Q: What are the two sequences?

A: The target is pyridoxamine 5'-phosphate oxidase from Neolewinella agarilytica, possibly a single domain of it: MSVLTLGGEKLWKRGWELLKRGAVDKRHDFNLAVLCSVTASLHPRSRTLVLRKALEEEGELWCYTDKRSEKAEAVNAGRDTLSWTFWSPRHNIQFNGSGRSHWLGAEESQQLFAALPRHSRKAYATLSAPGSPAVEGDSGLPTDWKKRNLAATNYAADNFGVLITHLTEVEILFLSRDGHQRLSAKRQPFRTWEFQWLVP

The starting binder is a nanobody: QVQLQESGGGLVQAGGSLRLSCAGSGRTSGLYKMAWFRQAPGKEREFVSSIYLSDGFTVYRDSVKGRFTIARDNAANAVYLQMNSLKPEDTAVYYCAARRLSSDDYYWGQGTQVTVSS

The two are predicted to dock like this:
């Protein structure tokens, strides 16, 4: 039998407030997350990426990524449970969430790509896939990249994708001089989220 | 703006079936996802199911998975919820909802009552 407290609901709402702010404010600590995926040999892999949407009612987190990347391969191969970790030293809060992930549809993804300025398209514009061998730390962009207008960057749309993670497990760690707090939230039948305090 | 109208609710005995419909009208361009939520008396509104309109990807609340099926008809700007093996705990007002890529807000319908008697 779980025990729900009023403090747990406050910490939950605080975590989502930070996510919603992080999704729209590049300077916010929750704008960046570490995303973890698993290789076919069950090795964990992680990277930093930008939070693009946080939809609390659905429990969704969105990111943009290159479809040729290792995290994309993992999702396409059925290893689609991803973990997101956010840390804010300003607020002393860690938000960790995990769940099943899928691609946003091609039409919607292309609308989001079309809205990106040229400099934001660099992440999807390398000639070889992310992680490919490179000579002397080369960026992998076309040699004339700086000269290209927006239309000359449209080829990057072929590599662009939007991953959506539907969270089913969340942990929020709050660090305090008076003792740390750790909140677990899981989706259960008959409830939206079930809260439980854990030993930090 | 988008207007959503639900229909198909009613009274049914436990174990029975109902099919809810939601018709969208007005400014429907740019919608990417439609969903069903429900609210029982004295309880919070809860997610039931959603469908992404361009590729048909579906999400279900665990308690309805296998019993409920969401489907879309993009030509009609409509979604449907086929509800089988209904239980008294499924009794609620069912709301249709939709989202655009440009906003995090849902557009909501007026709701349709579903009552499952034992």
């Amino acid at each position: 039998m779980s025990v729900l407290t009023l403090g747990g609901e406050k910490l939950w709402k605080r975590g989502w407030e930070l996510l919603k702010r992080g999704a729209v404010d590049k300077r916010h600590d929750f704008n960046l997350a570490v995303l973890c995926s698993v290789t076919a040999s069950l090795h964990p892999r992680s990277r930093t990426l930008v939070l693009r949407k946080a939809l609390e009612e659905e429990g969704e987190l969105w990111c943009y990524t290159d479809k040729r990347s290792e995290k994309a391969e993992a999702v396409n191969a059925g290893r689609d449970t991803l973990s997101w970790t956010f840390w804010s030293p300003r607020h002393n809060i860690q938000f960790n969430g995990s769940g099943r992930s899928h691609w946003l549809g091609a039409e919607e993804s292309q609308q989001l790509f079309a809205a990106l300025p040229r400099h934001s398209r660099k992440a999807y514009a390398t000639l070889s896939a992310p992680g490919s061998p490179a000579v002397e730390g080369d960026s992998g962009l076309p040699t004339d990249w700086k000269k290209r207008n927006l239309a000359a960057t449209n080829y990057a749309a072929d590599n662009f994708g939007v991953l959506i993670t539907h969270l089913t497990e969340v942990e929020i760690l709050f660090l305090s001089r008076d003792g740390h707090q750790r909140l677990s939230a899981k989706r259960q039948p008959f409830r939206t989220w079930e809260f439980q305090w854990l030993v930090p | 703006q988008v207007q959503l109208q639900e229909s198909g609710g009613g009274l049914v005995q436990a174990g029975g079936s109902l099919r809810l419909s939601c018709a969208g009208s007005g400014r429907t361009s740019g919608l990417y996802k439609m969903a069903w939520f429900r609210q029982a008396p004295g309880k919070e509104r809860e997610f039931v199911s959603s469908i992404y309109l361009s590729d048909g990807f579906t999400v279900y609340r665990d308690s309805v998975k296998g019993r409920f099926t969401i489907a879309r008809d993009n030509a009609a700007n409509a979604v449907y919820l086929q509800m089988n093996s209904l239980k008294p705990e499924d009794t609620a007002v069912y709301y249709c909802a939709a989202r655009r890529l440009s906003s995090d807000d849902y557009y909501w319908g007026q709701g349709t009552q579903v009552t499952v008697s034992s």

Q: Where does the nanobody sit?

A: It covers target strands bearing K53, L55, E60, W62 and H102, helical stretches bearing the acidic E57, E58 and E108, and a loop at F190. Numbering runs sequentially along each chain, without an antibody scheme. Every structure here, and every gain, loss or neutral result, is a computed estimate, not a measurement. Each variant is built on and compared with the working design, the best so far.

Q: What does F57E+R99E do, in CDR2 and CDR3?

A: It gives a large predicted loss, and no reliable placement emerges. Binder F57 normally rests against target H102, while binder R99 lies along target L55 and forms a salt bridge with E58. Two new negative charges plausibly clash with this acidic surface, though their effects cannot be separated.

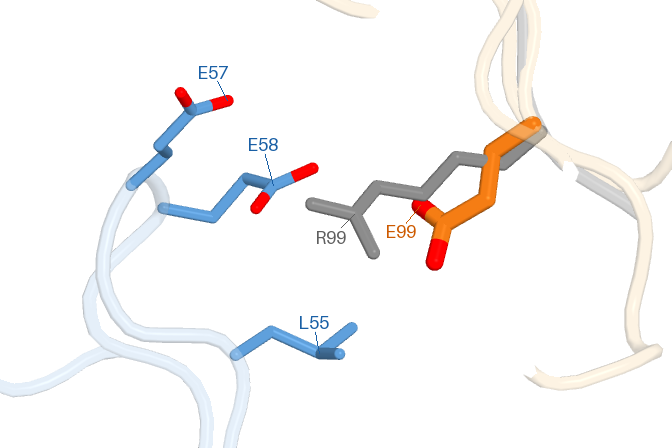
R99E laid onto the earlier pose near target L55, E57 and E58, with the old side chain gray, the new one orange and target residues blue, as in all close-ups. Each close-up shows one of several predicted models, with close polar atoms joined by dashes; a bond that most other predictions lack is treated as absent in the text.

Q: And Y52R, in CDR2?

A: The calculation disfavors it. The tyrosine hydrogen-bonds to target E60 and fits against H102, L104 and I164. Arginine makes a salt bridge with E60 but gives up that packing, and the nanobody repositions. Charge pairing apparently cannot replace the ring.

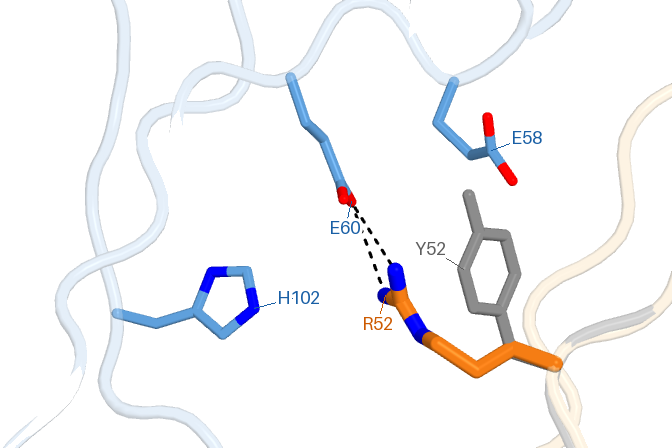
Y52R near target E58, E60 and H102, with the old binder laid onto the new pose.

Q: What about D104N, in CDR3?

A: That is a predicted gain, and it enters the working design. The salt bridge to target K53 becomes a hydrogen bond, contact with target L55 remains, and binder F37, F47 and S54 pick up contacts. Shedding a negative charge near an acidic patch may be worth more than the salt bridge.

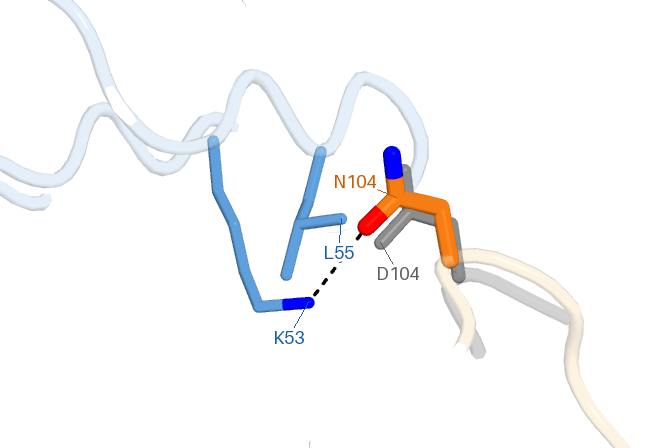
D104N with target K53 and L55.

Q: How does K33W+D55S fare, in CDR1 and CDR2?

A: It is favored by the calculation, and both mutations carry forward. Binder K33's salt bridges to target E58 and E60 give way to a tryptophan lying against E58. Binder position 55 only grazes the target, around G105, before and after. Added surface contact or the removal of another acid could be responsible.

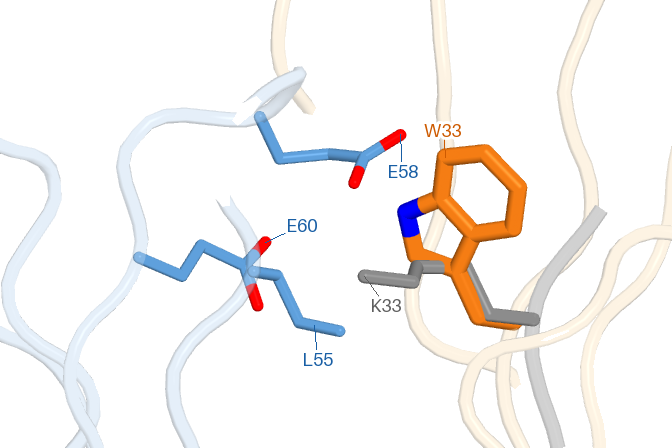
K33W with target L55, E58 and E60.

Q: What happens with S54N+L101P, in CDR2 and CDR3?

A: A large predicted loss follows. Asparagine keeps a hydrogen bond to target E108 but drops the serine's bonds to the backbone of A106 and E107. Proline trades the leucine's contact with target Q111 for L104, and binder W33 leaves target E58. The thinner hydrogen-bond network or a stiffer CDR3 could be the cause.

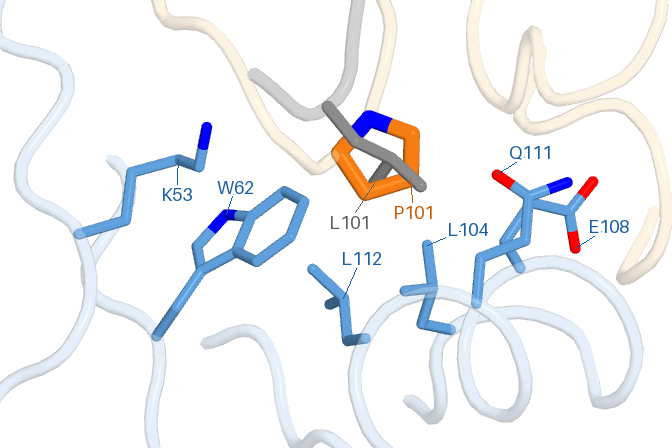
L101P with target K53, W62, L104, E108, Q111 and L112.

Q: And F57L+Y106K, in CDR2 and CDR3?

A: The prediction is essentially unchanged, so the working design stays. Leucine still meets target H102. Lysine replaces a hydrogen bond to target E58 with salt bridges to E57 and E58, while binder S54 loses a hydrogen bond to target E108. The effects may be small or may cancel.

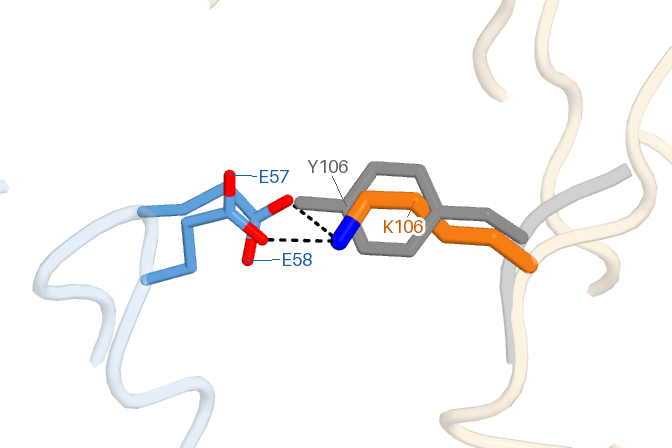
Y106K with target E57 and E58.

Q: What does S54T+S103G do, in those same loops?

A: It comes out neutral and is not kept. Threonine preserves the hydrogen bonds to target E108 but loses those to the backbone of A106 and E107. Glycine turns a marginal contact with target K53 into a hydrogen bond from its own backbone, which may compensate.

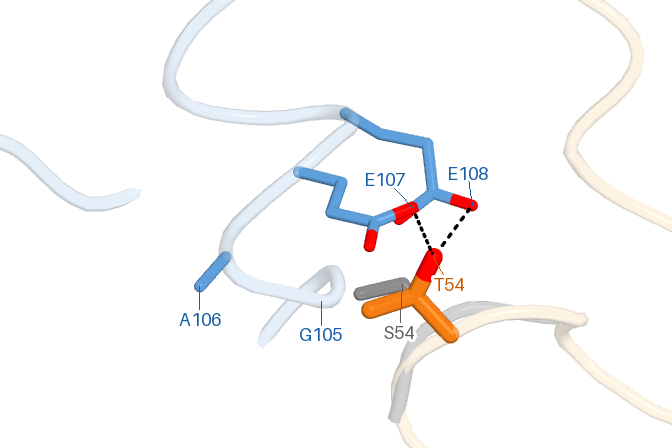
S54T with target G105, A106, E107 and E108.

Q: What about L53W+Y106K, also in CDR2 and CDR3?

A: The calculation favors the pair, and both join the working design. Binder K106 again bridges target E57 and E58, a natural match of charges, while binder position 53 only brushes target E108 with either side chain. Since Y106K is neutral alongside F57L, the partner mutation seems to matter, but the contacts do not show how.

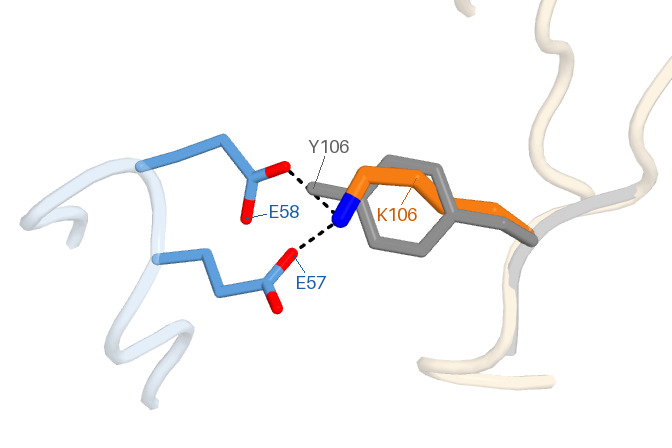
Y106K with target E57 and E58.

Q: How does Y52H compare?

A: It brings a large predicted loss. In the working design, Y52 hydrogen-bonds to target E60 and H166 and nestles against H102, I164 and H166. Histidine retains only H102, suggesting that the shorter ring cannot reach across this patch.

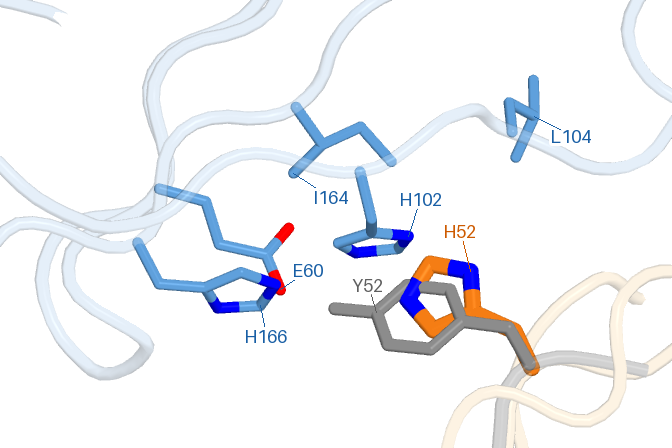
Y52H with target E60, H102, L104, I164 and H166.

Q: And L31I+F57D, in CDR1 and CDR2?

A: This variant is disfavored. Binder position 31 stays at the fringe of target E108. Aspartate swaps ring packing against target H102 for a hydrogen bond, and binder R61 loses its bond to the backbone of target F190. An acid replacing a hydrophobic group is a plausible cause, though it is not isolated.

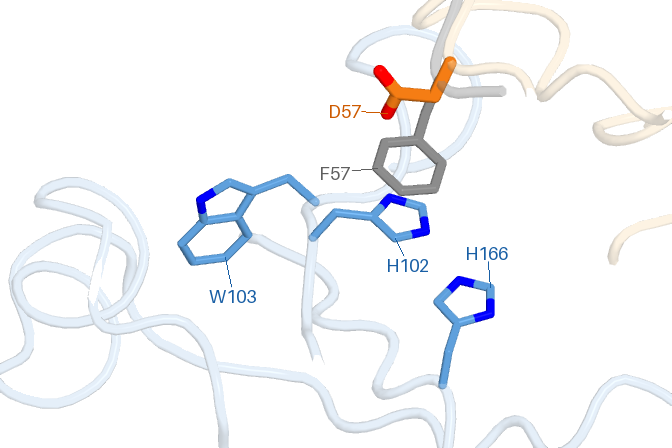
F57D with target H102, W103 and H166.

Q: What happens with Y52H+S54H?

A: The predicted loss is large. Binder H52 again reaches only target H102. Binder H54 keeps hydrogen bonds to target E108 but loses the one to E107's backbone. Y52H alone is already strongly disfavored, so this says little about position 54.

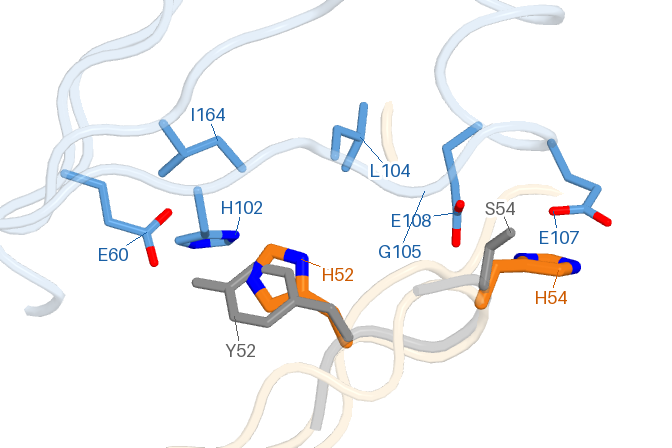
Y52H+S54H with target E60, H102, I164, E107 and E108.

Q: What does Y32W do, in CDR1?

A: It registers as a predicted loss. Tryptophan keeps the tyrosine's contacts with target W62 and E108 and adds L55, but binder R61 loses its hydrogen bond to target F190. The bulkier ring may disturb the fit, although the local contacts do not explain the result.

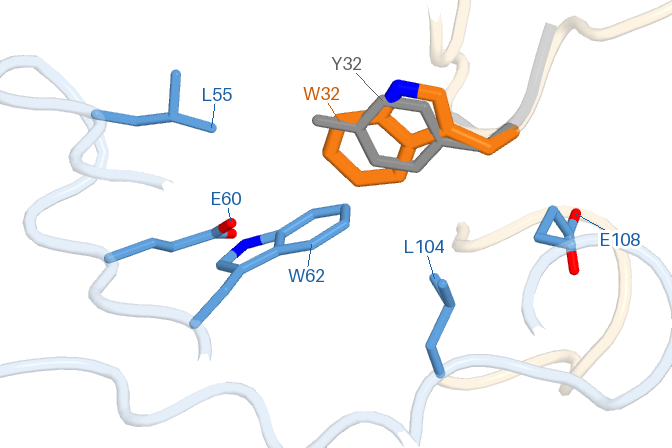
Y32W with target L55, W62 and E108.

Q: And Y32R?

A: The calculation strongly disfavors it. Arginine still touches target W62 but leaves E108 and pairs with E58. The nanobody settles differently, and binder S54 loses hydrogen bonds to target E107 and E108. Together, these two variants suggest that tyrosine's size and shape suit this spot.

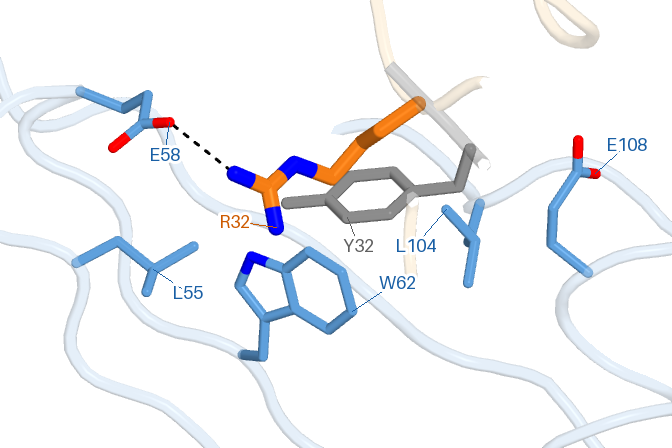
Y32R with target L55, E58, W62 and E108.

Q: What about N104I?

A: A large loss is predicted. Asparagine hydrogen-bonds to target K53 and leans on L55, whereas isoleucine finds no lasting contact and the binding geometry changes. The polar link probably helps hold CDR3 in place.

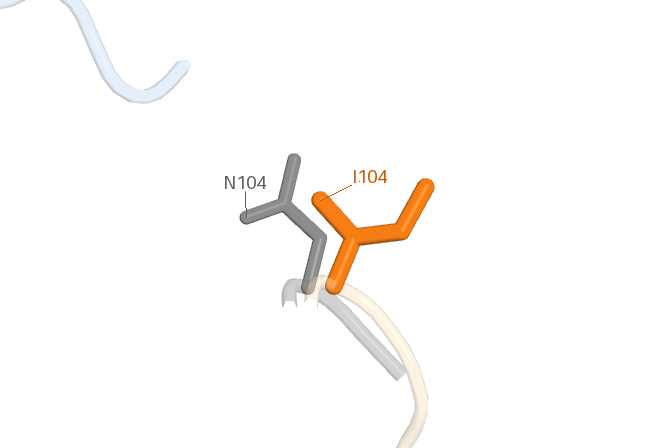
N104I, with the old binder laid onto the new pose and no target residue near enough to draw.

Q: How does Y52T+L101R fare?

A: It is heavily disfavored, with no dependable model of the complex. Threonine is probably too short for the tyrosine's contacts, and arginine puts a charge where binder L101 nests among target W62, E108, Q111 and L112. Either could be damaging.

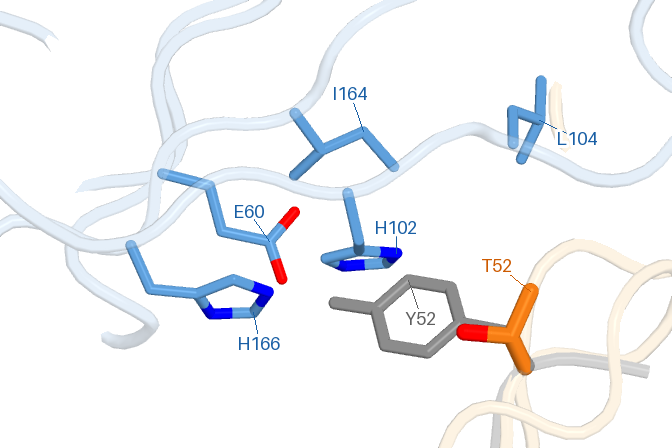
Y52T laid onto the earlier pose near target E60, H102, I164 and H166.

Q: And R99K+N104T, both in CDR3?

A: The result is a large predicted loss. Lysine keeps the salt bridge to target E58 but not the contact with L55, and threonine holds neither K53 nor L55 on the target. Binder F47 and R61 also lose their framework contacts. Preserving charge and polarity is apparently not enough for this pair.

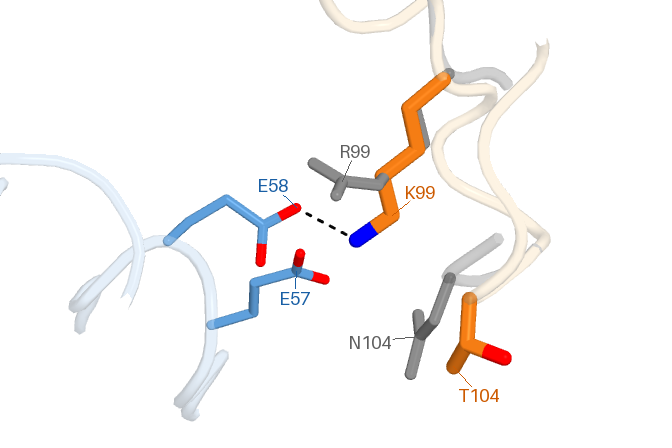
R99K+N104T near target E57 and E58, with the old binder laid onto the new pose.

Q: What does Y52K+R99N do?

A: It too is strongly disfavored, and the calculation cannot place the nanobody with confidence. The mutations remove both the ring beside target H102 and the charge paired with target E58, so neither can be singled out.

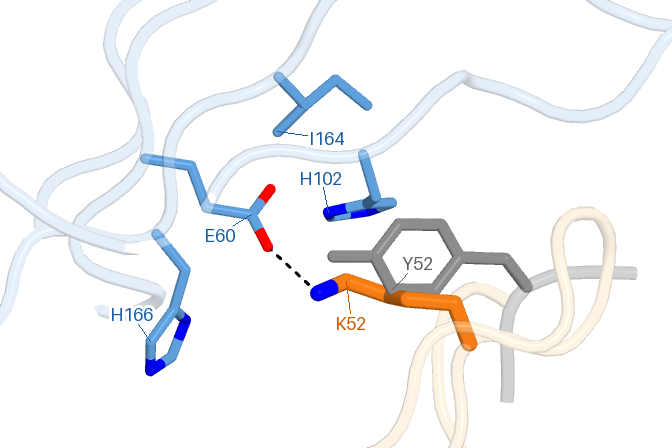
Y52K with target E60, H102, I164 and H166.

Q: What about Y52L+K106H?

A: The calculation gives a large loss and no trustworthy arrangement. Leucine lacks the hydroxyl that bonds to target E60 and H166, and a mostly neutral histidine is unlikely to sustain the salt bridges to target E57 and E58. Both may contribute.

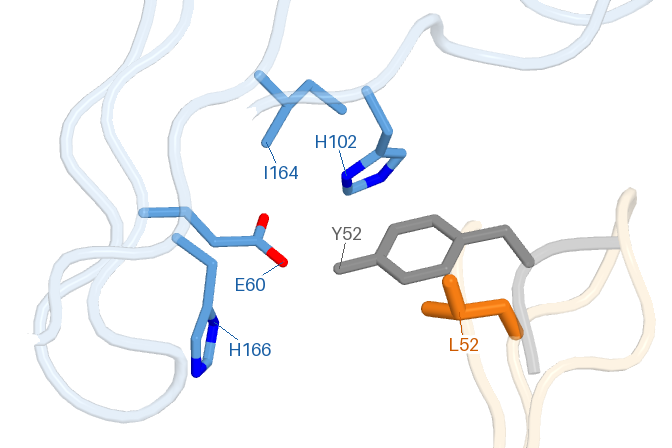
Y52L with target E60, H102, I164 and H166.

Q: Which design is best overall?

A: The one carrying K33W+L53W+D55S+D104N+Y106K, which has a large predicted gain over the start and a confidently modelled interface: QVQLQESGGGLVQAGGSLRLSCAGSGRTSGLYWMAWFRQAPGKEREFVSSIYWSSGFTVYRDSVKGRFTIARDNAANAVYLQMNSLKPEDTAVYYCAARRLSSNDKYWGQGTQVTVSS

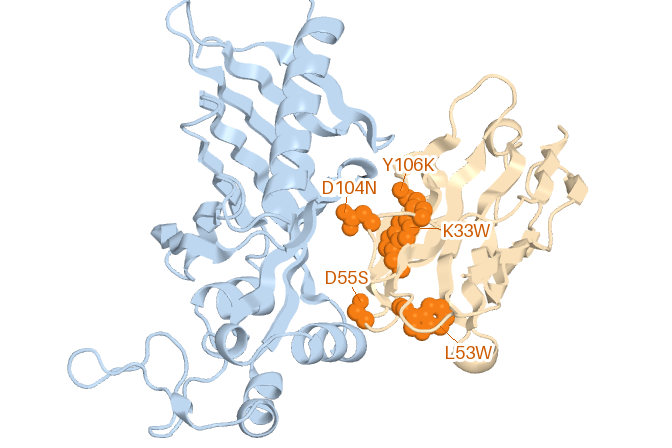
The final complex, with the target pale blue, the binder pale orange and the side chains that differ from the start as orange spheres.

Q: What does this target want from a binder?

A: The predictions favor tyrosine at binder position 52, with its ring against target H102 and I164 and its hydroxyl reaching E60 and H166, and another at position 32, against target W62 and E108. At binder position 104 they favor asparagine, a neutral partner for target K53, over aspartate or isoleucine. Single mutations support these three choices.

The other preferences rest on paired mutations. On the binder, R99 and K106 supply positive charge for the acidic patch at target E57 and E58, with W33 lying against E58. Binder L101 provides hydrophobic bulk beside target W62 and L112, a small hydroxyl side chain at binder position 54 bonds to target E108, and phenylalanine or leucine at binder position 57 covers target H102.

The predictions argue against adding acids to the contact loops, or exchanging either key tyrosine for arginine just to gain a salt bridge. Charge appears to help only where the packing around it survives.